# Fitting a minibinder to a Paenibacillus N-acetyltransferase

How can a small helical protein grip a surface where greasy side chains sit among charged ones? This site on a Paenibacillus N-acetyltransferase mixes leucines and alanines with acids, arginines and exposed backbone. Covering nonpolar atoms is generally favorable, but taking water from polar groups is costly unless they find new partners.

Target sequence: MNRTPPLSPGGRFETGRLYLRLLAPEDALALLDYRQRNRAEHAPWEPVRGEAFFTAEAQQAAIRGFEDESATDRAYSFGVFHQPDGLLIGTVRLSHIGRGPFQNAYVGYSIDAAYGGRGLMTEALRECLRIAFGPLGLHRVQAAIIPRNVRSLRVAEKCGFVRIGLSPRYLNIAGVWEDHILFALTSEDFG

Starting binder, 63 residues: DEDDEEADFLEFKKEMRKLLKLLKKKYGKEMKASGKSLFRFFRKDGNFPLLIRRIRTLYEAVK

Structure prediction before any mutation:
Amino acid sequence: MNRTPPLSPGGRFETGRLYLRLLAPEDALALLDYRQRNRAEHAPWEPVRGEAFFTAEAQQAAIRGFEDESATDRAYSFGVFHQPDGLLIGTVRLSHIGRGPFQNAYVGYSIDAAYGGRGLMTEALRECLRIAFGPLGLHRVQAAIIPRNVRSLRVAEKCGFVRIGLSPRYLNIAGVWEDHILFALTSEDFG
Amino acid sequence: DEDDEEADFLEFKKEMRKLLKLLKKKYGKEMKASGKSLFRFFRKDGNFPLLIRRIRTLYEAVK
């Protein structure tokens, strides 16, 4: 029987320009602010969200859910923070964690529109992969990316993900059942 | 100029006080502290009109 490795709720995972840590209740307003300032740029790549989503109550509830998920090893939702000012500028989430002979997770990620094009999302995703393959003991991570989301595709490729193939009508994004390109990376190939 | 920047700074302070008061009243001290932290580096940013717009957007989402 596999045991859930501990991941400290307050622990920071630092990179050169960022740190990652699990989103916690005190981050609710920062998360709301992040989602609001990126609403237009992220909407084409996300499920449809109504106005209720963009409230402090909704973000508090989401974070309580994230805490429950990490406590039960079902998912880990990281904030990506810019080191100089501690601003929340992105998210990386490991989800659908399966243990035993599977040892897999799916990964999703987003970055602040104002911080794009600087290698920061790649830097954050690499650190998330170190967490996934190290303290979390996972063997394999998958990503699913809409083919026209060229920025997200490049991030996955830079991190060493390998294309598996096209998954038809994989998710409902912005009201449409979108095809996704599936990618995977195993711990053996992570450098 | 300095007069315009000082007027913007005073408006920023006024709007921040409104937001922090609402956060404390509705969600308590922890949320107020989170709100204050979001803007702790405002002088580093230097763009008070942008900061004021962010505060007003958050205020509407909280009230």
């Amino acid at each position: 029987m596999n045991r859930t490795p501990p991941l400290s709720p307050g622990g920071r995972f630092e990179t050169g320009r960022l740190y990652l840590r699990l989103l916690a209740p005190e981050d609710a307003l920062a998360l709301l602010d992040y989602r609001q300032r990126n609403r237009a740029e992220h909407a084409p790549w996300e499920p449809v969200r109504g106005e209720a989503f963009f409230t402090a109550e909704a973000q508090q509830a989401a974070i309580r859910g994230f805490e429950d998920e990490s406590a039960t090893d079902r998912a880990y939702s990281f904030g990506v923070f810019h080191q100089p000012d501690g601003l929340l500028i992105g998210t990386v989430r490991l989800s659908h964690i399966g243990r035993g002979p599977f040892q897999n997770a799916y990964v999703g990620y987003s970055i602040d529109a104002a911080y794009g094009g600087r290698g920061l999302m790649t830097e954050a995703l690499r650190e998330c992969l170190r967490i996934a393959f190290g303290p979390l003991g996972l063997h394999r991570v998958q990503a699913a990316i809409i083919p026209r989301n060229v920025r997200s595709l490049r991030v996955a490729e830079k991190c060493g993900f390998v294309r598996i193939g096209l998954s038809p009508r994989y998710l409902n994004i912005a009201g449409v059942w979108e095809d996704h390109i599936l990618f995977a990376l195993t711990s053996e190939d992570f450098g | 100029d300095e007069d315009d920047e000082e007027a913007d700074f005073l408006e920023f302070k006024k709007e921040m006080r409104k937001l922090l008061k609402l956060l404390k009243k509705k969600y308590g001290k922890e949320m107020k502290a989170s709100g204050k932290s979001l803007f702790r580096f405002f002088r580093k940013d230097g763009n008070f009109p942008l900061l004021i717009r962010r505060i007003r957007t958050l205020y509407e989402a909280v009230k």

Every structure here is computed, and every binding outcome is a prediction from a modeled interface, not a measurement. Each design mutates the binder's best sequence so far, called the parent sequence.

## F41Q

What follows from changing F to Q at position 41, in the second helix?

Result: Predicted binding is much stronger. F41 lay against target D85, whereas Q41 rests on the target's G86 and L87 and hydrogen-bonds to the G86 backbone. An amide plausibly suits this polar loop better than a phenyl ring. Binder E30 also gains a hydrogen bond to target Q60 and a salt bridge to target R64. This becomes the parent sequence.

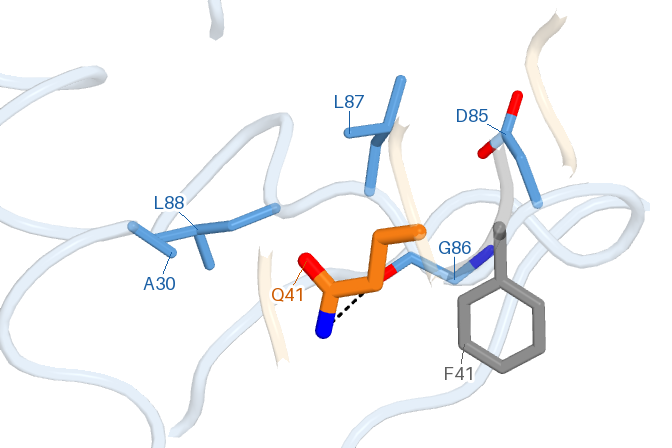
F41Q near target D85, G86 and L87, with the old binder overlaid on the new pose; old side chains are gray, new ones orange and target residues blue. Throughout, dashed lines are the polar contacts of just the one model drawn; the discussion ignores those that don't recur across predictions.

## F42K

And next door, F to K at position 42?

Result: The design ranks far lower and is dropped. F42 covered target L87, but lysine finds no lasting partner. The binder shifts, and its E30 loses both polar links. The ring probably helps seat this helix.

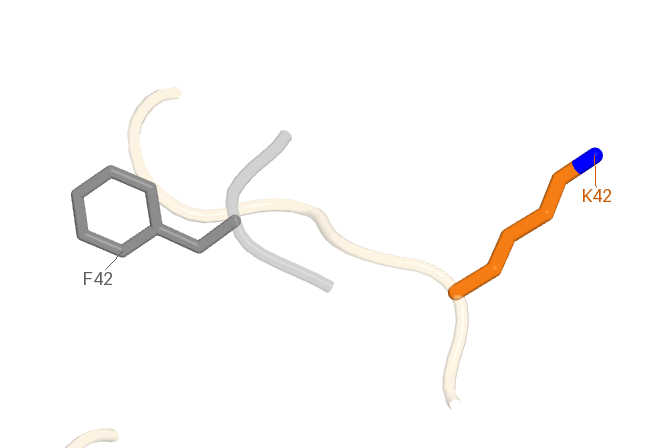
F42K, with the old binder overlaid on the new pose and no target residue close enough to draw.

## Y27H and K44Y

What about Y to H at position 27, in the first helix, with K to Y at position 44, in the second?

Result: The pair is predicted to diminish binding sharply, so the parent sequence stays. Y27 lay against target A56 and E57, hydrogen-bonding to the latter; histidine only grazes them. Y44 touches target P84 and D85, but removes a positive charge beside that acid. Binder Q41 also loses its backbone hydrogen bond. Either mutation could be responsible.

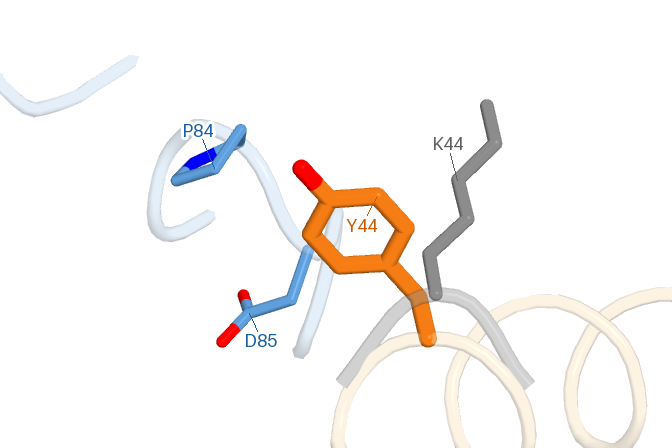
K44Y beside target P84 and D85.

## F42W

How does a larger ring fare, F to W at position 42?

Result: Predicted binding is much weaker, and F42 stays. Tryptophan meets target D33 instead of L87, while binder Q41 loses its L87 contact and its bond to the target's G86 backbone. Fit apparently matters here, beyond aromatic character.

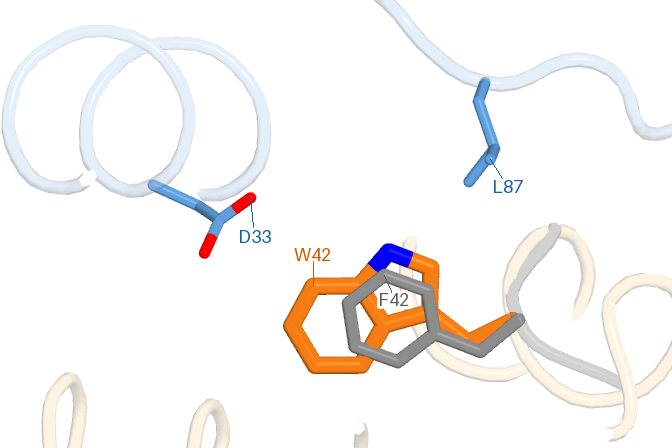
F42W with target D33 and L87.

## D4E and R43K

Does it matter if we change D to E at position 4 and R to K at position 43?

Result: The ranking is essentially unchanged, and neither is kept. Both mutations preserve charge, and neither position engages the target consistently before or after.

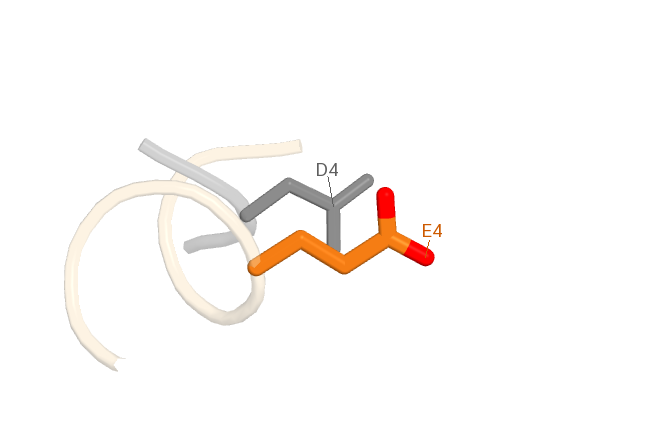
D4E, with no target residue close enough to draw.

## Y27L and E30K

What happens with Y to L at position 27 and E to K at position 30?

Result: This design ranks far lower and is set aside. L27 still touches target E57, but loses the hydrogen bond and the contact with target A56. E30 engaged the target's P25, Q60 and R64; K30 holds none of them. Reversing a charge near arginine is a plausible penalty, though the two effects cannot be separated.

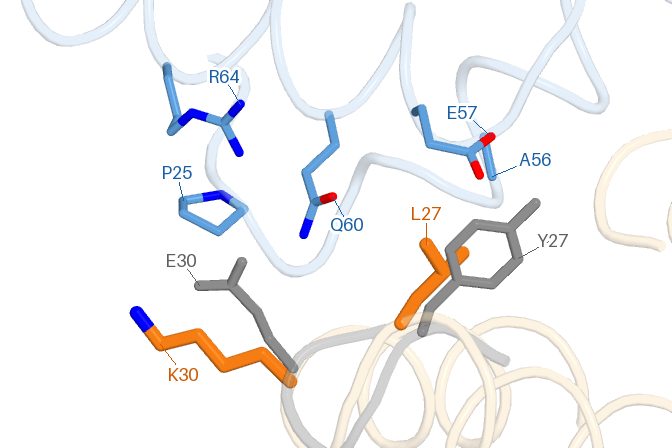
Y27L and E30K among target P25, A56, E57, Q60 and R64.

## L58Q and A61V

In the third helix, what about L to Q at position 58 with A to V at position 61?

Result: Predicted binding is far weaker, and both are discarded. L58 nestled against target L29, L32 and D33, while A61 brushed target Q36. The variant cannot be placed reliably, so its contacts are unknown. An amide facing leucines may be costly, but valine could contribute too.

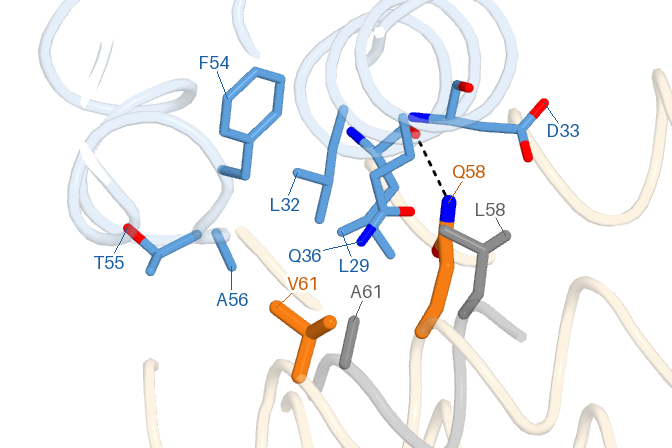
L58Q and A61V near target L29, L32, D33 and Q36.

## Y59I and A61I

Suppose we change Y to I at position 59 and A to I at position 61?

Result: The design ranks higher and becomes the parent sequence. Position 59 has no persistent target contact either way. I61 presses against target Q36, which alanine scarcely reached, and binder T57 joins it. Binder M31 and S34 gain contact with target L29, although L58 leaves it and E30 loses its hydrogen bond to target Q60. Better coverage of Q36 may explain the gain, but neither mutation is tested alone.

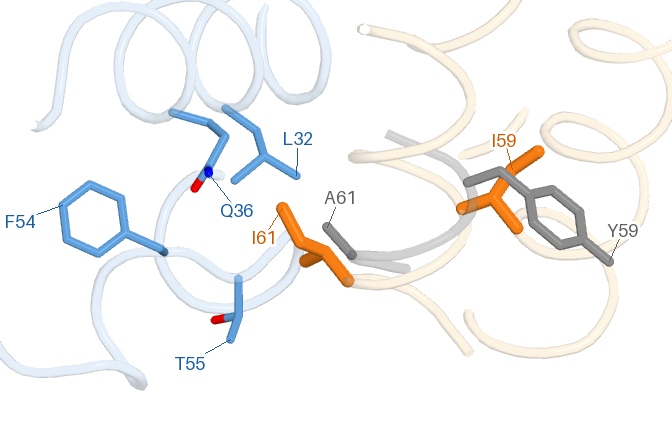
A61I and Y59I near target L32, Q36, F54 and T55.

## L23K and K44E

How about L to K at position 23, in the first helix, with K to E at position 44?

Result: Together they are predicted to diminish binding greatly, and neither is kept. L23 touched target L29, and K44 touched target D85. No dependable pose emerges. A charge against leucine and an acid beside an acid are both possible causes.

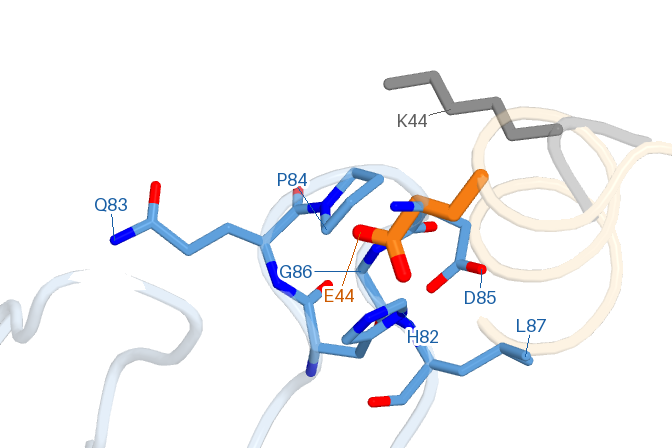
K44E near target P84, D85 and G86, with the variant overlaid on the earlier pose.

## M31F

What does M to F at position 31, in the second helix, do?

Result: Predicted binding is about the same, so methionine stays. The ring keeps methionine's contacts with target L29, A56 and Q60 and adds A28, while binder Y27 loses target A56. Gains and losses may cancel.

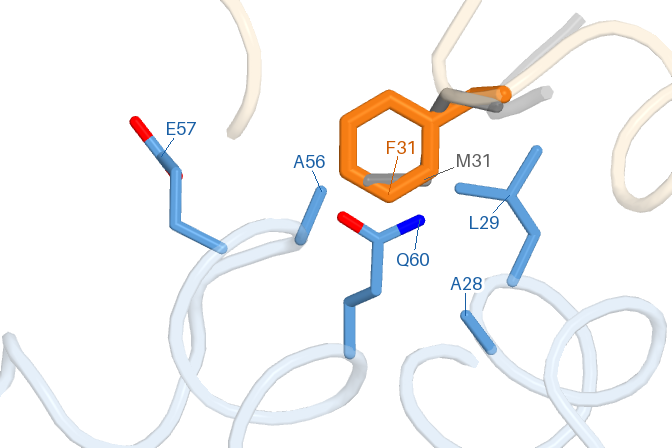
M31F among target A28, L29, A56 and Q60.

## Y27F and M31F

What if Y to F at position 27 accompanies M to F at position 31?

Result: The ranking holds level, as does the parent sequence. F31 makes the same contacts as in the previous design. F27 touches target E57 but has no hydroxyl to bond with it, suggesting that this hydrogen bond is dispensable, at least alongside F31.

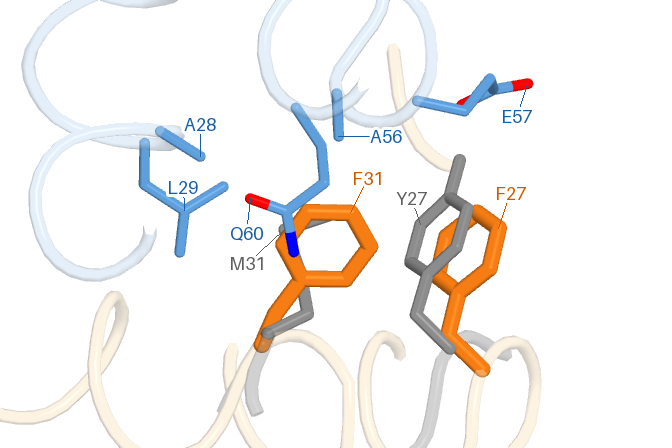
M31F and Y27F near target A28, L29, A56, E57 and Q60.

## L38P and Q41K

Within the second helix, what follows from L to P at position 38 and Q to K at position 41?

Result: The design ranks far lower and is dropped. L38 covered target L29 and A30, and Q41 lay along target G86 and L87. The new pose is too uncertain to read. Proline lacks a backbone NH and may disrupt the helix, but lysine's share is unknown.

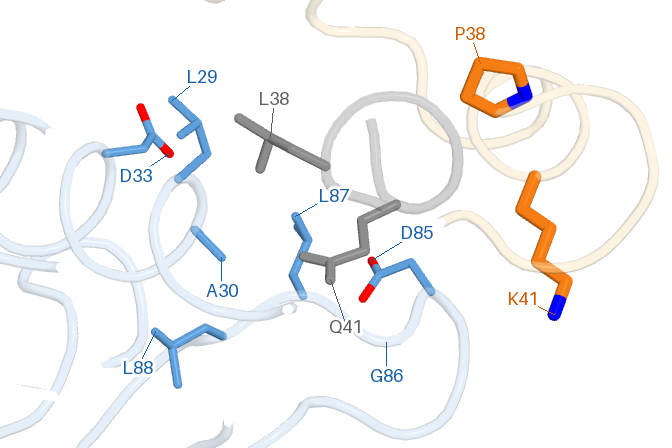
Q41K and L38P near target L29, A30, G86 and L87, with the variant overlaid on the earlier pose.

## L58V

What is the effect of L to V at position 58?

Result: Predicted binding is weaker, so leucine remains. It sat firmly against target L32 and D33, whereas valine only skims these and L29. The shorter side chain probably lacks the reach.

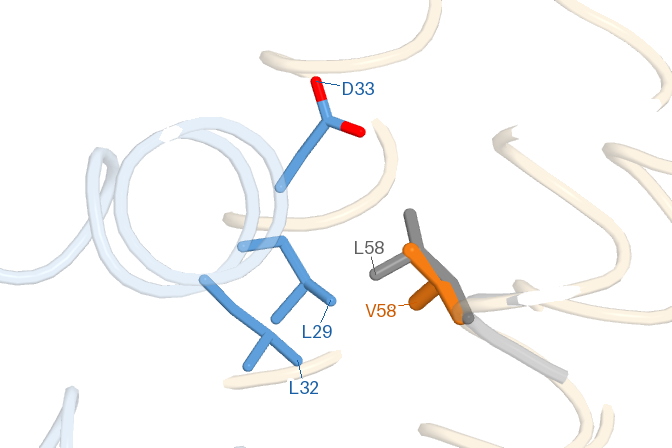
L58V facing target L29, L32 and D33.

## L58M

And L to M at position 58?

Result: This ranks lower too and is not kept. Methionine retains target D33 but loses L32. Taken with valine, this suggests that leucine's shape matters as well as its greasiness.

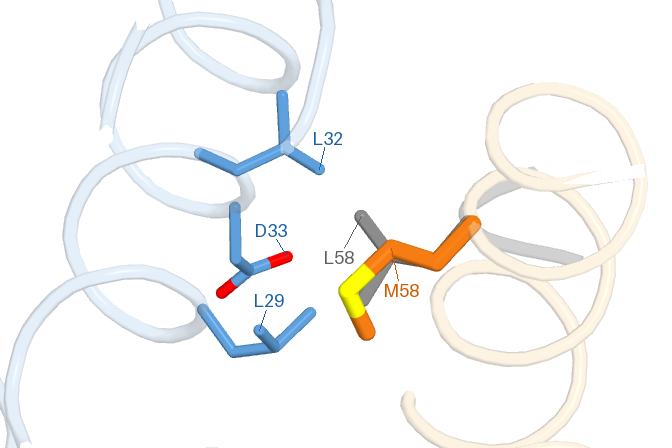
L58M facing target L29, L32 and D33.

## S34A

What comes of S to A at position 34, in the second helix?

Result: Predicted binding hardly changes, and serine stays. S34 hydrogen-bonded to the target backbone at E26, A28 and L29. Alanine gives up those bonds but still sits against E26 and L29. Perhaps they only repay the cost of stripping water from the hydroxyl.

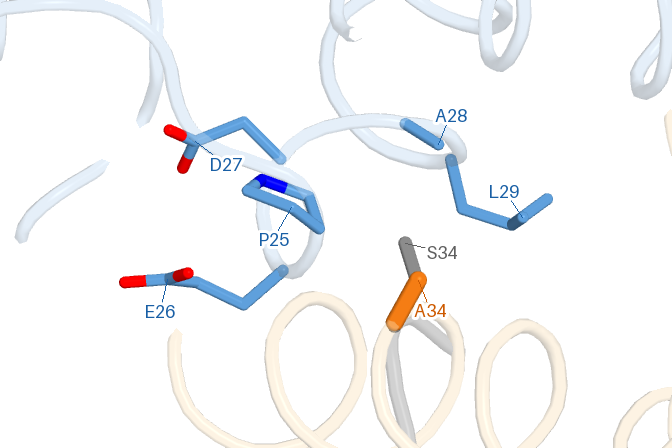
S34A beside target E26, A28 and L29.

## K24L

What about K to L at position 24, in the first helix?

Result: It ranks about the same and is not adopted. Neither side chain holds onto the target. Elsewhere, binder S34 loses its backbone hydrogen bonds and E30 regains its bond to target Q60, with no evident net effect.

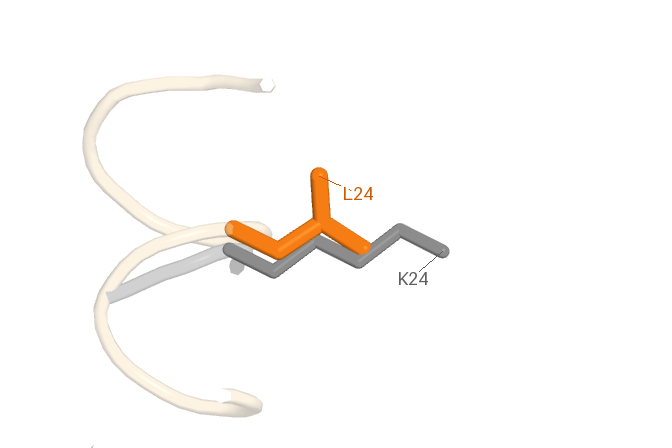
K24L, with no target residue close enough to draw.

## What this target asks of a binder

The best design carries F41Q, Y59I and A61I. It ranks far higher than the start, and its interface is modeled with confidence.

Final sequence: DEDDEEADFLEFKKEMRKLLKLLKKKYGKEMKASGKSLFRQFRKDGNFPLLIRRIRTLIEIVK

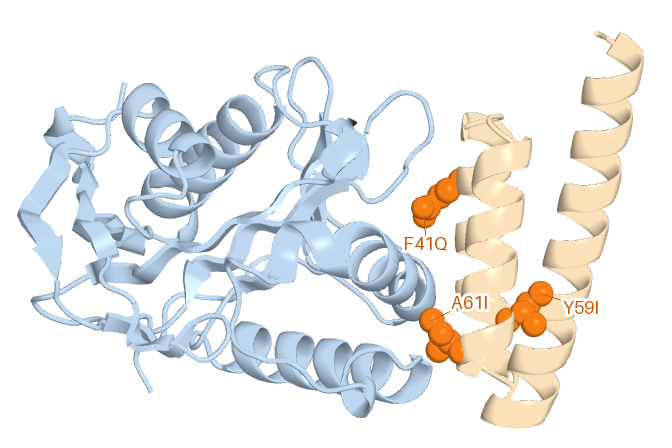
The final complex, with the target pale blue, the binder pale orange and side chains that differ from the start as orange spheres.

The predictions favor well-fitted nonpolar side chains over the target's leucines: binder F42 on L87 and binder L58 on L32, with binder L23, M31 and L38 around L29. At position 41 they favor glutamine over phenylalanine against the target's G86 loop, although its hydrogen bond does not persist in the final model.

Around this core, binder E30 pairs with target R64, binder R54 with target D33, and binder K44 lies beside target D85; none is mutated alone. I61 against target Q36 is favored in combination with I59. Position 31 accepts methionine or phenylalanine, and position 34 serine or alanine. Position 27 tolerates phenylalanine alongside F31.

The predictions argue against lysine or tryptophan at 42 and valine or methionine at 58. With less certainty, because they come in pairs, they also discourage charge reversals at 30 and 44, lysine at 23 or 41, histidine or leucine at 27, proline at 38 and glutamine at 58.